# A minibinder for a helix-turn-helix DNA binding domain protein

Target sequence: MTDDDRAVLDFAELRWNHGGNQADAIRSQFDMSVTRFWQRVNALLDDPEALAYSPQLVNRLRRIRSTRAQRRSRP

Starting binder sequence: MSEEEKKKQKEIIEDAKEYYEKNKKETKKLKEKGADEKLVKALEEKLKEDKKLIESMEGKSIEELMLLVMAIVLGGGNLHSYEEVKKILSS

Predicted complex (target, then binder):
Amino acid sequence: MTDDDRAVLDFAELRWNHGGNQADAIRSQFDMSVTRFWQRVNALLDDPEALAYSPQLVNRLRRIRSTRAQRRSRP
Amino acid sequence: MSEEEKKKQKEIIEDAKEYYEKNKKETKKLKEKGADEKLVKALEEKLKEDKKLIESMEGKSIEELMLLVMAIVLGGGNLHSYEEVKKILSS
Repeated sequence: MTDDDRAVLDFAELRWNHGGNQADAIRSQFDMSVTRFWQRVNALLDDPEALAYSPQLVNRLRRIRSTRAQRRSRP
Repeated sequence: MSEEEKKKQKEIIEDAKEYYEKNKKETKKLKEKGADEKLVKALEEKLKEDKKLIESMEGKSIEELMLLVMAIVLGGGNLHSYEEVKKILSS
């Protein structure tokens, strides 16, 4: 896992917000579209070193990616 | 909404459409080459769902569009990502 991969994970962990500059920051910092950025992140989710580096982020995004039954109403 | 925000929204949508079309073409090639029928069907089902997500992008804020793109790229619900299925087929 490269230093560039770590920077991508660090950026993804900062959470998207609607502060206006996040899409521009991806283009400026990584020279990527939003789509390509998430493709890079998706590839990293399968890397055990990425899990060790950012365990909370990787586990959260893996849950989003994986199949999950509809959340049951609380009984 | 500013002209700059409209341009960014359009770019995000067009980029997502391009990604969808690329995966559609690759899925067609896999089917023609006789790849595993269950995995091809999973890709076709994902393509169908992603088309719905793309159709819903009109009128969305940039924040909402980024979430829709994330869902398309990572997968969601009961669907595998395109990359995940293609990796399985190449093993």

All structures and outcomes here are computed predictions, with no measured affinities behind them.

## Helices 1 and 3 and their neighbors

The first variant combines D15Y, K46V, G77D and S81D. In the starting binder, our initial template, Asp15 hydrogen-bonds to target Ser33, Gly77 makes a backbone-to-backbone hydrogen bond with target Thr67, Ser81 grazes target Asn42, and Lys46 has no stable partner. The variant ranks far lower. It cannot be docked reliably, and the four effects cannot be separated here.

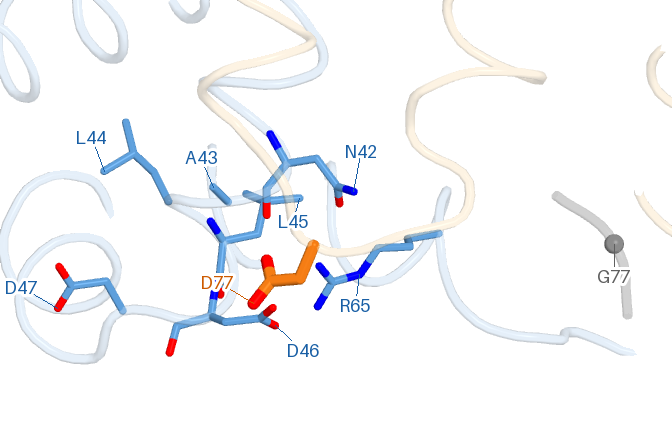
G77D overlaid on the template's pose near target Asn42, Asp46 and Arg65, with the old side chain gray, the new one orange and target residues blue. The close-ups each come from a single predicted structure, whose polar contacts are dashed; the description keeps to bonds found in a majority of the models.

V69Y replaces a helix 3 valine that rests against target Val34 and Thr35. It is predicted to bind worse. Its placement is uncertain, but a tyrosine ring may be too large for this spot.

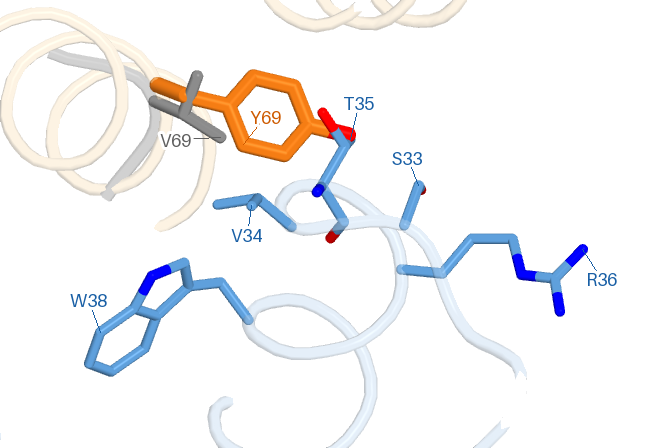
V69Y overlaid on the template's pose, with target Val34, Thr35 and Trp38.

Further along that helix, L74A shortens a leucine touching target Asn42. This ranks lower, with no dependable binding mode. Alanine presumably leaves the leucine's space unfilled.

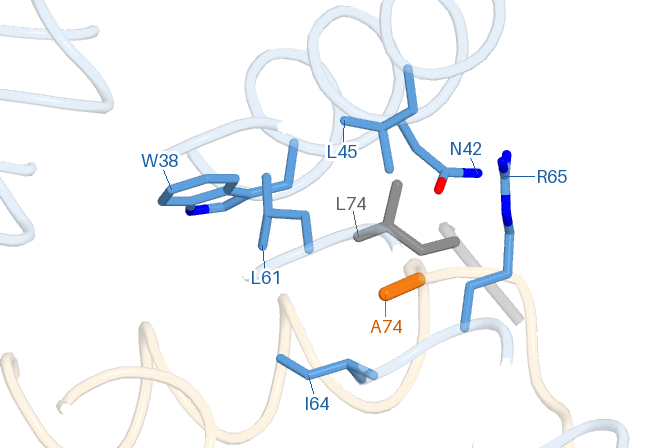
L74A with target Trp38, Asn42 and Ile64.

D15Y alone changes the helix 1 aspartate that hydrogen-bonds to target Ser33. It is predicted to destabilize the complex greatly, and no convincing pose emerges. A short polar side chain seems to suit this site better than a ring, and this substitution could by itself explain the first variant's result.

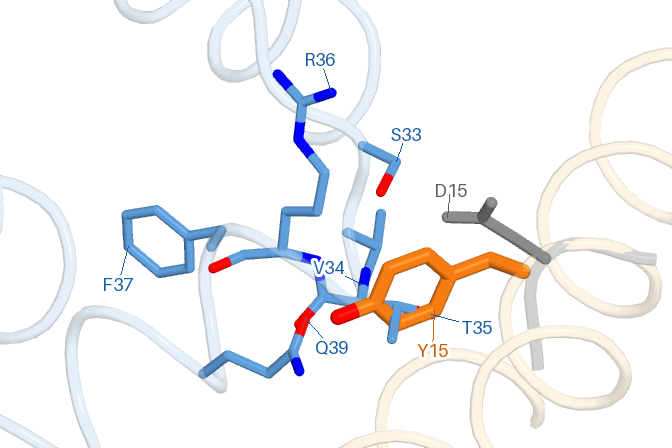
D15Y overlaid on the template's pose, with target Ser33, Val34 and Thr35.

A16D and G75N enlarge two small binder residues: Ala16 brushes target Thr35, and Gly75 brushes target Ile64 and Arg65. The pair ranks worse. The complex is poorly defined, and either site may lack room for a larger polar group.

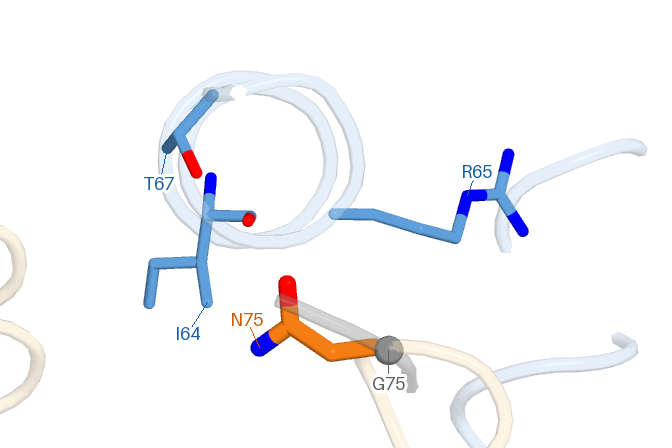
G75N with target Ile64, Arg65 and Thr67.

I12Q with A16E alters the face of helix 1 where Ile12 meets target Val34 and Ala16 skims target Thr35. Predicted binding is worse, and the geometry is unresolved. Putting polar groups in place of hydrocarbon beside a valine is a plausible cause, though neither substitution is isolated.

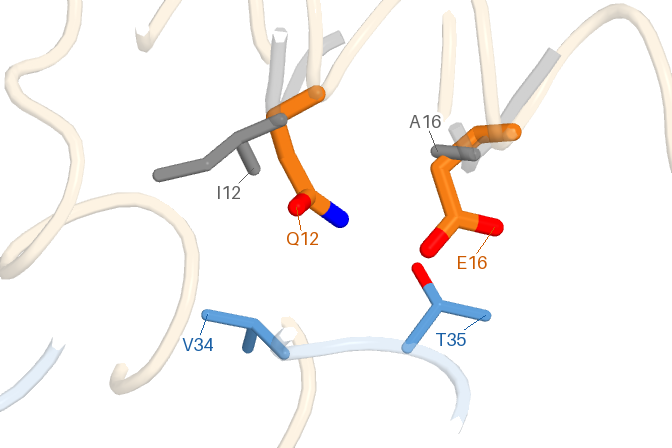
I12Q and A16E overlaid on the template's pose, with target Val34 and Thr35.

M66I comes with H80E. Binder Met66 lies against target Ala23 and Val34, while His80, in helix 4, has no consistent contact. The variant ranks far higher and becomes the template. The pose shifts: Ile66 meets target Gln22 and Val34, Glu80 forms a salt bridge with target Arg71, and binder Ile88 reaches target Arg60. A stiffer, branched side chain may seat helix 3 better, but either substitution could be responsible.

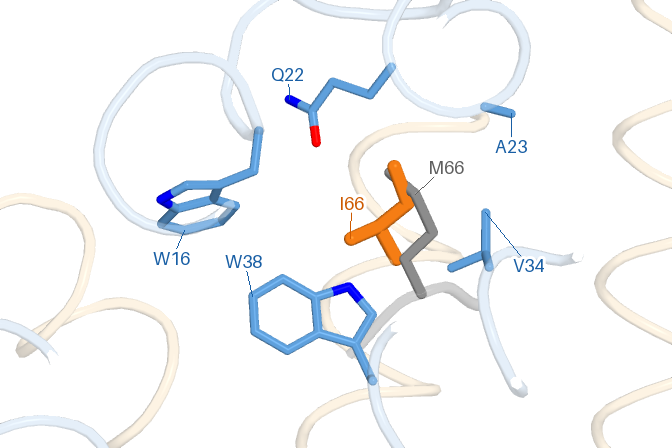
M66I with target Gln22, Ala23 and Val34.

## The periphery

L79P changes a binder loop residue with no lasting target contact. The ranking is about the same, so the template stays. Pro79 also makes no stable contact, and the bridge from binder Glu80 to target Arg71 disappears at no evident cost.

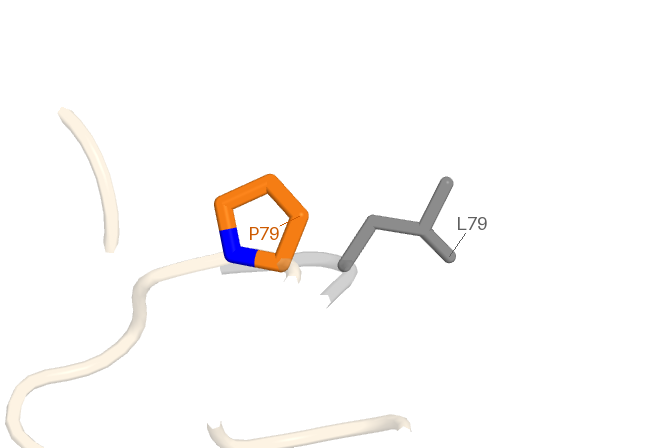
L79P, with no target residue near enough to draw.

D50N removes a charge from binder helix 2, at another position without a regular partner. Predicted binding hardly moves. Asn50 stays out of the interface, and the Glu80 bridge again drops out, suggesting that it contributes little.

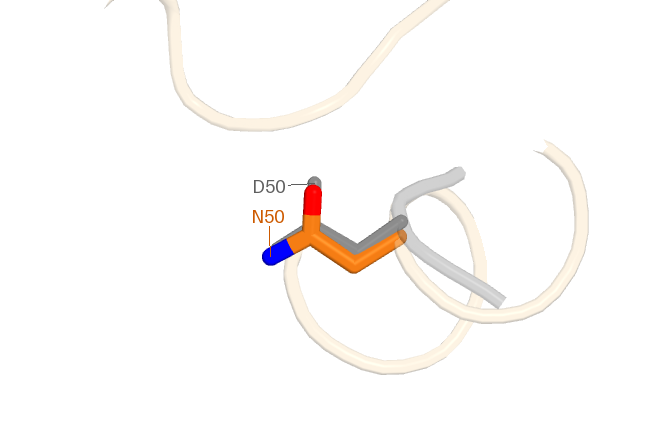
D50N, with no target residue within drawing range.

E11D shortens the helix 1 glutamate that pairs with target Arg27. It ranks about level with the template. Aspartate keeps the charge but loses the contact, so this salt bridge also looks dispensable.

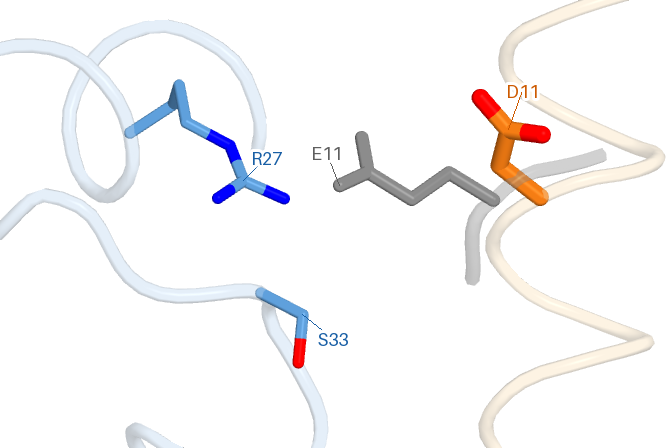
E11D with target Arg27 and Ser33.

E80L replaces the binder glutamate bridged to target Arg71. Predicted stability is essentially unchanged, and the substitution is not kept. Leu80 leans on target Thr67, binder Glu84 takes over Arg71, and binder Leu89 and Ser91 pick up target Ile64 and Arg60, respectively. These contacts may compensate, or the earlier gain may have owed more to M66I.

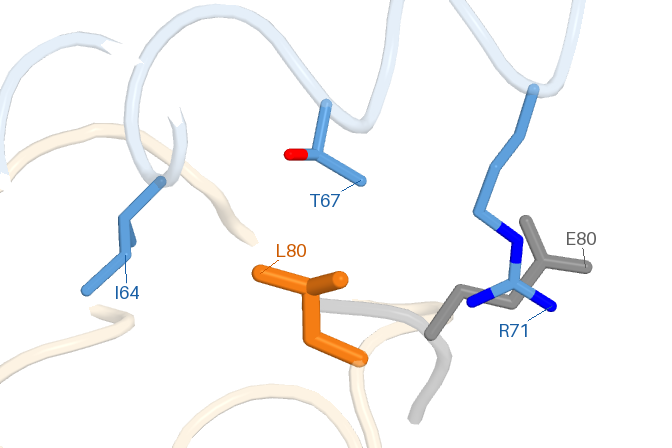
E80L with target Ile64, Thr67 and Arg71.

## The central face and helix 1

One variant joins E45V, V73Y, N78M and L89S. Binder Val73 sits against target Trp38, Gln39 and Asn42, Leu89 touches target Trp16, and Glu45 and Asn78 both graze target Arg68. It is predicted to bind far worse, with no trustworthy pose. Crowding by tyrosine at the central position 73 is plausible, but the other substitutions may share the blame.

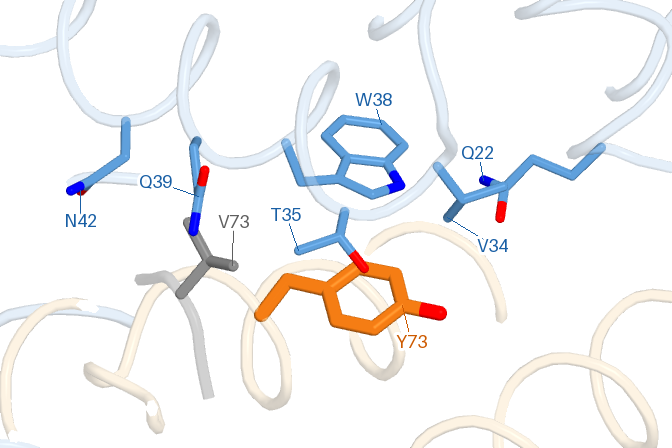
V73Y with target Trp38, Gln39 and Asn42.

A16P alters the binder alanine that lightly contacts target Thr35. It ranks far lower and cannot be placed with confidence. Proline lacks the amide hydrogen a helix needs and probably distorts helix 1. The aspartate and glutamate tried here would need another explanation, such as size or charge, if they contributed to their variants' losses.

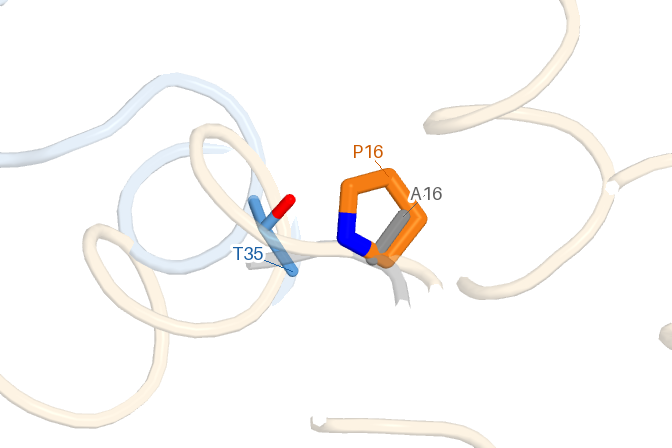
A16P overlaid on the template's pose, with target Thr35.

K8A trims the helix 1 lysine that lies along target Asp24 and forms a salt bridge with it. The prediction is a less stable complex. Ala8 only skims target Ala23, and binder Ile66 loses target Val34. Lysine's reach and charge may help hold the neighboring hydrophobic contact in place.

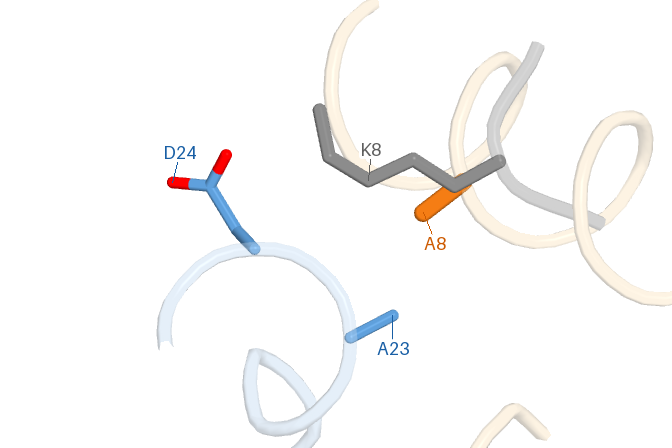
K8A with target Ala23 and Asp24.

## The flanks of helix 3, the loop and helix 4

E49N, I62V, L67I and L79P arrive together. Binder Ile62 rests on target Gly20, Glu49 and Leu67 brush target Arg68 and Trp16, respectively, and Leu79 has no steady partner. The variant ranks higher, and all four carry into the new template. Val62 only lightly touches target Gly20 and Ala23, and the other three make no stable contact. Binder Val73 gains a backbone hydrogen bond to target Asn42, while Glu80 loses its bridge. Helix 3 may settle more favorably, but no single substitution can be credited, and L79P alone was neutral.

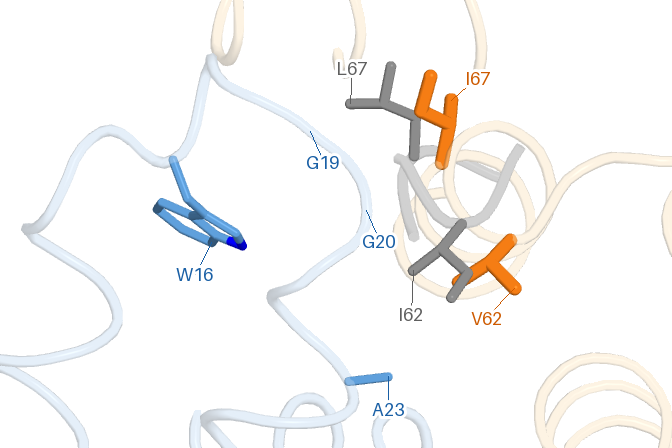
I62V and L67I with target Trp16, Gly20 and Ala23.

S81A removes the hydroxyl from a helix 4 serine at the edge of target Ile64. It is predicted to bind better and becomes the template. Ala81 still only grazes Ile64, but binder Asn78 gains a hydrogen bond to that residue's backbone, while binder Asp15 loses contact with target Thr35. Alanine favors helices and suits a nonpolar neighbor, which may help position the preceding loop.

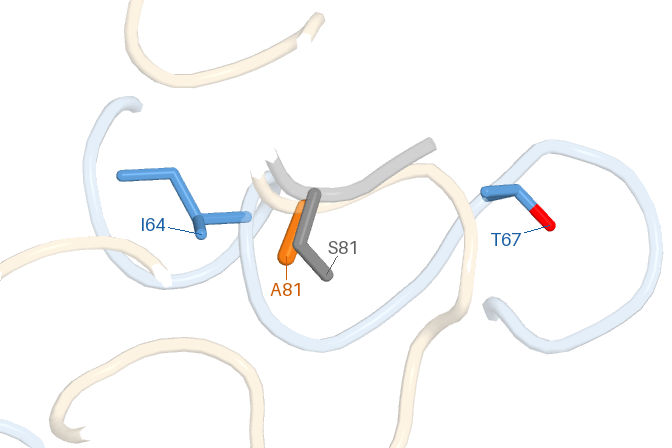
S81A with target Ile64 and Thr67.

V62H, E63T, A81V and E84Y span two binder helices. Val62 now sits on target Gly20, Glu63 skims target Asn17 and Gly19, Ala81 grazes target Ile64, and Glu84 lies against that same isoleucine. The combination ranks far worse. His62 hydrogen-bonds to the backbone of target Gln22 and touches Ala23, Tyr84 meets target Arg63 and Ile64, Val81 still grazes Ile64, and Thr63 has no stable contact. Meanwhile, binder Val73 loses target Asn42, hydrogen bond included, and binder Leu74 loses target Trp38. Added bulk on the flanks may lift the center away.

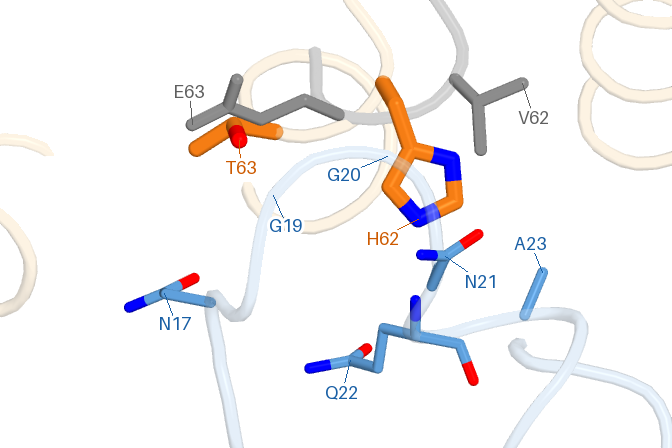
V62H and E63T with target Asn17, Gly19, Gly20, Gln22 and Ala23.

N78E changes the binder loop asparagine that bonds to the backbone of target Ile64 and nestles against target Arg65, Ser66 and Thr67. It is predicted to destabilize the complex substantially. Glu78 merely brushes target Arg68, and binder Val69 loses target Val34. Glutamate is longer and cannot donate a side-chain hydrogen bond, which probably outweighs any attraction to the nearby arginines.

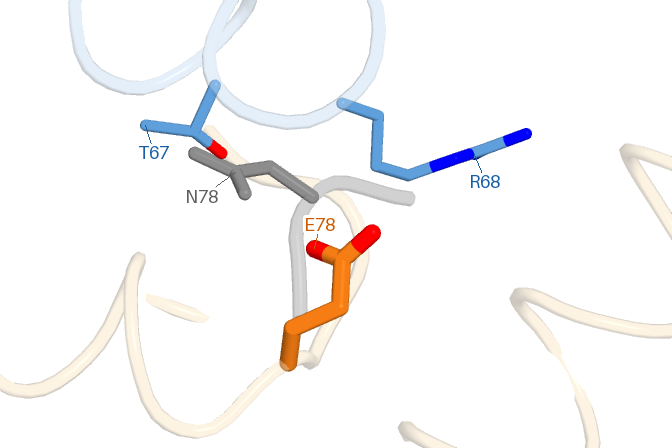
N78E with target Thr67 and Arg68, the old binder overlaid on the new pose.

## The edge of helix 1

E11R reverses the charge of the binder glutamate paired with target Arg27. The ranking barely changes, and the template is retained. Arg11 sits near a like charge, while binder Asp15 loses its bond to target Ser33 and binder Val73 loses side-chain contact with target Asn42. These contacts do not explain the neutral result, though it agrees with the tolerance for E11D.

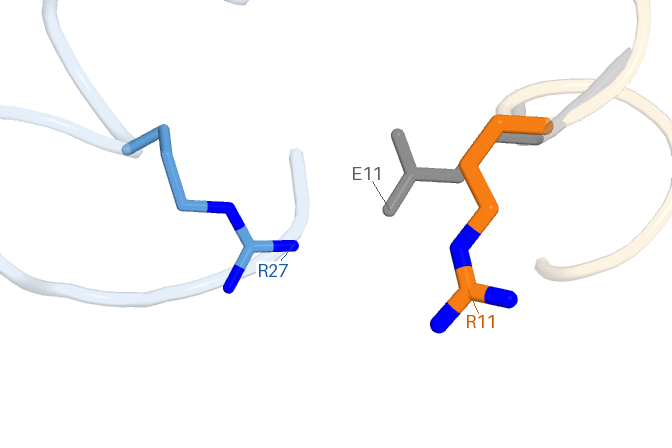
E11R with target Arg27.

## What this target wants from a binder

The best design carries E49N, I62V, M66I, L67I, L79P, H80E and S81A. It ranks far higher than the start, with a confidently predicted interface.

Final binder sequence: MSEEEKKKQKEIIEDAKEYYEKNKKETKKLKEKGADEKLVKALEEKLKNDKKLIESMEGKSVEELIILVMAIVLGGGNPEAYEEVKKILSS

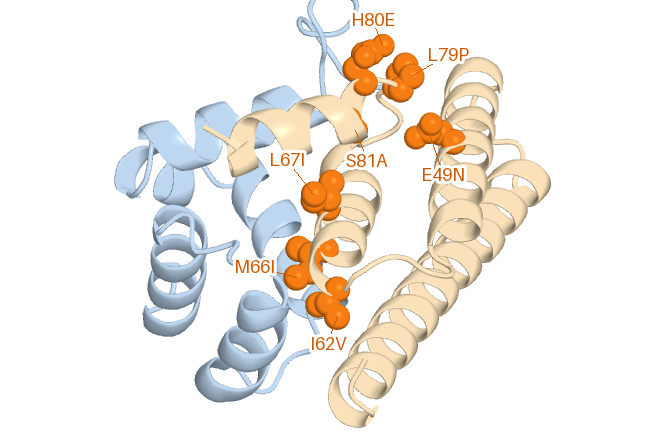
The final complex, target pale blue and binder pale orange, with side chains that differ from the start as orange spheres.

The predictions favor a nonpolar, nonaromatic face on binder helix 3: Ile66 and Val69 against target Val34, and Met70, Val73 and Leu74 around target Trp38, with the latter two reaching Asn42. Position 69 prefers valine to tyrosine, and position 74 prefers leucine to alanine.

On one side, they favor binder Lys8 opposite target Asp24, a short polar Asp15 by target Ser33, and probably hydrophobic Ile12 and small Ala16. On the other, they favor a hydrogen-bond donor, Asn78, at the backbone of target Ile64, with small, nonpolar Ala81 nearby and binder Val85 and Ile88 against that isoleucine.

The salt bridges from binder positions 11 and 80 appear optional. The predictions argue against proline at 16, tyrosine at 15, glutamate at 78 and, less certainly, bulky additions at the flanks that cost helix 3 its central contacts.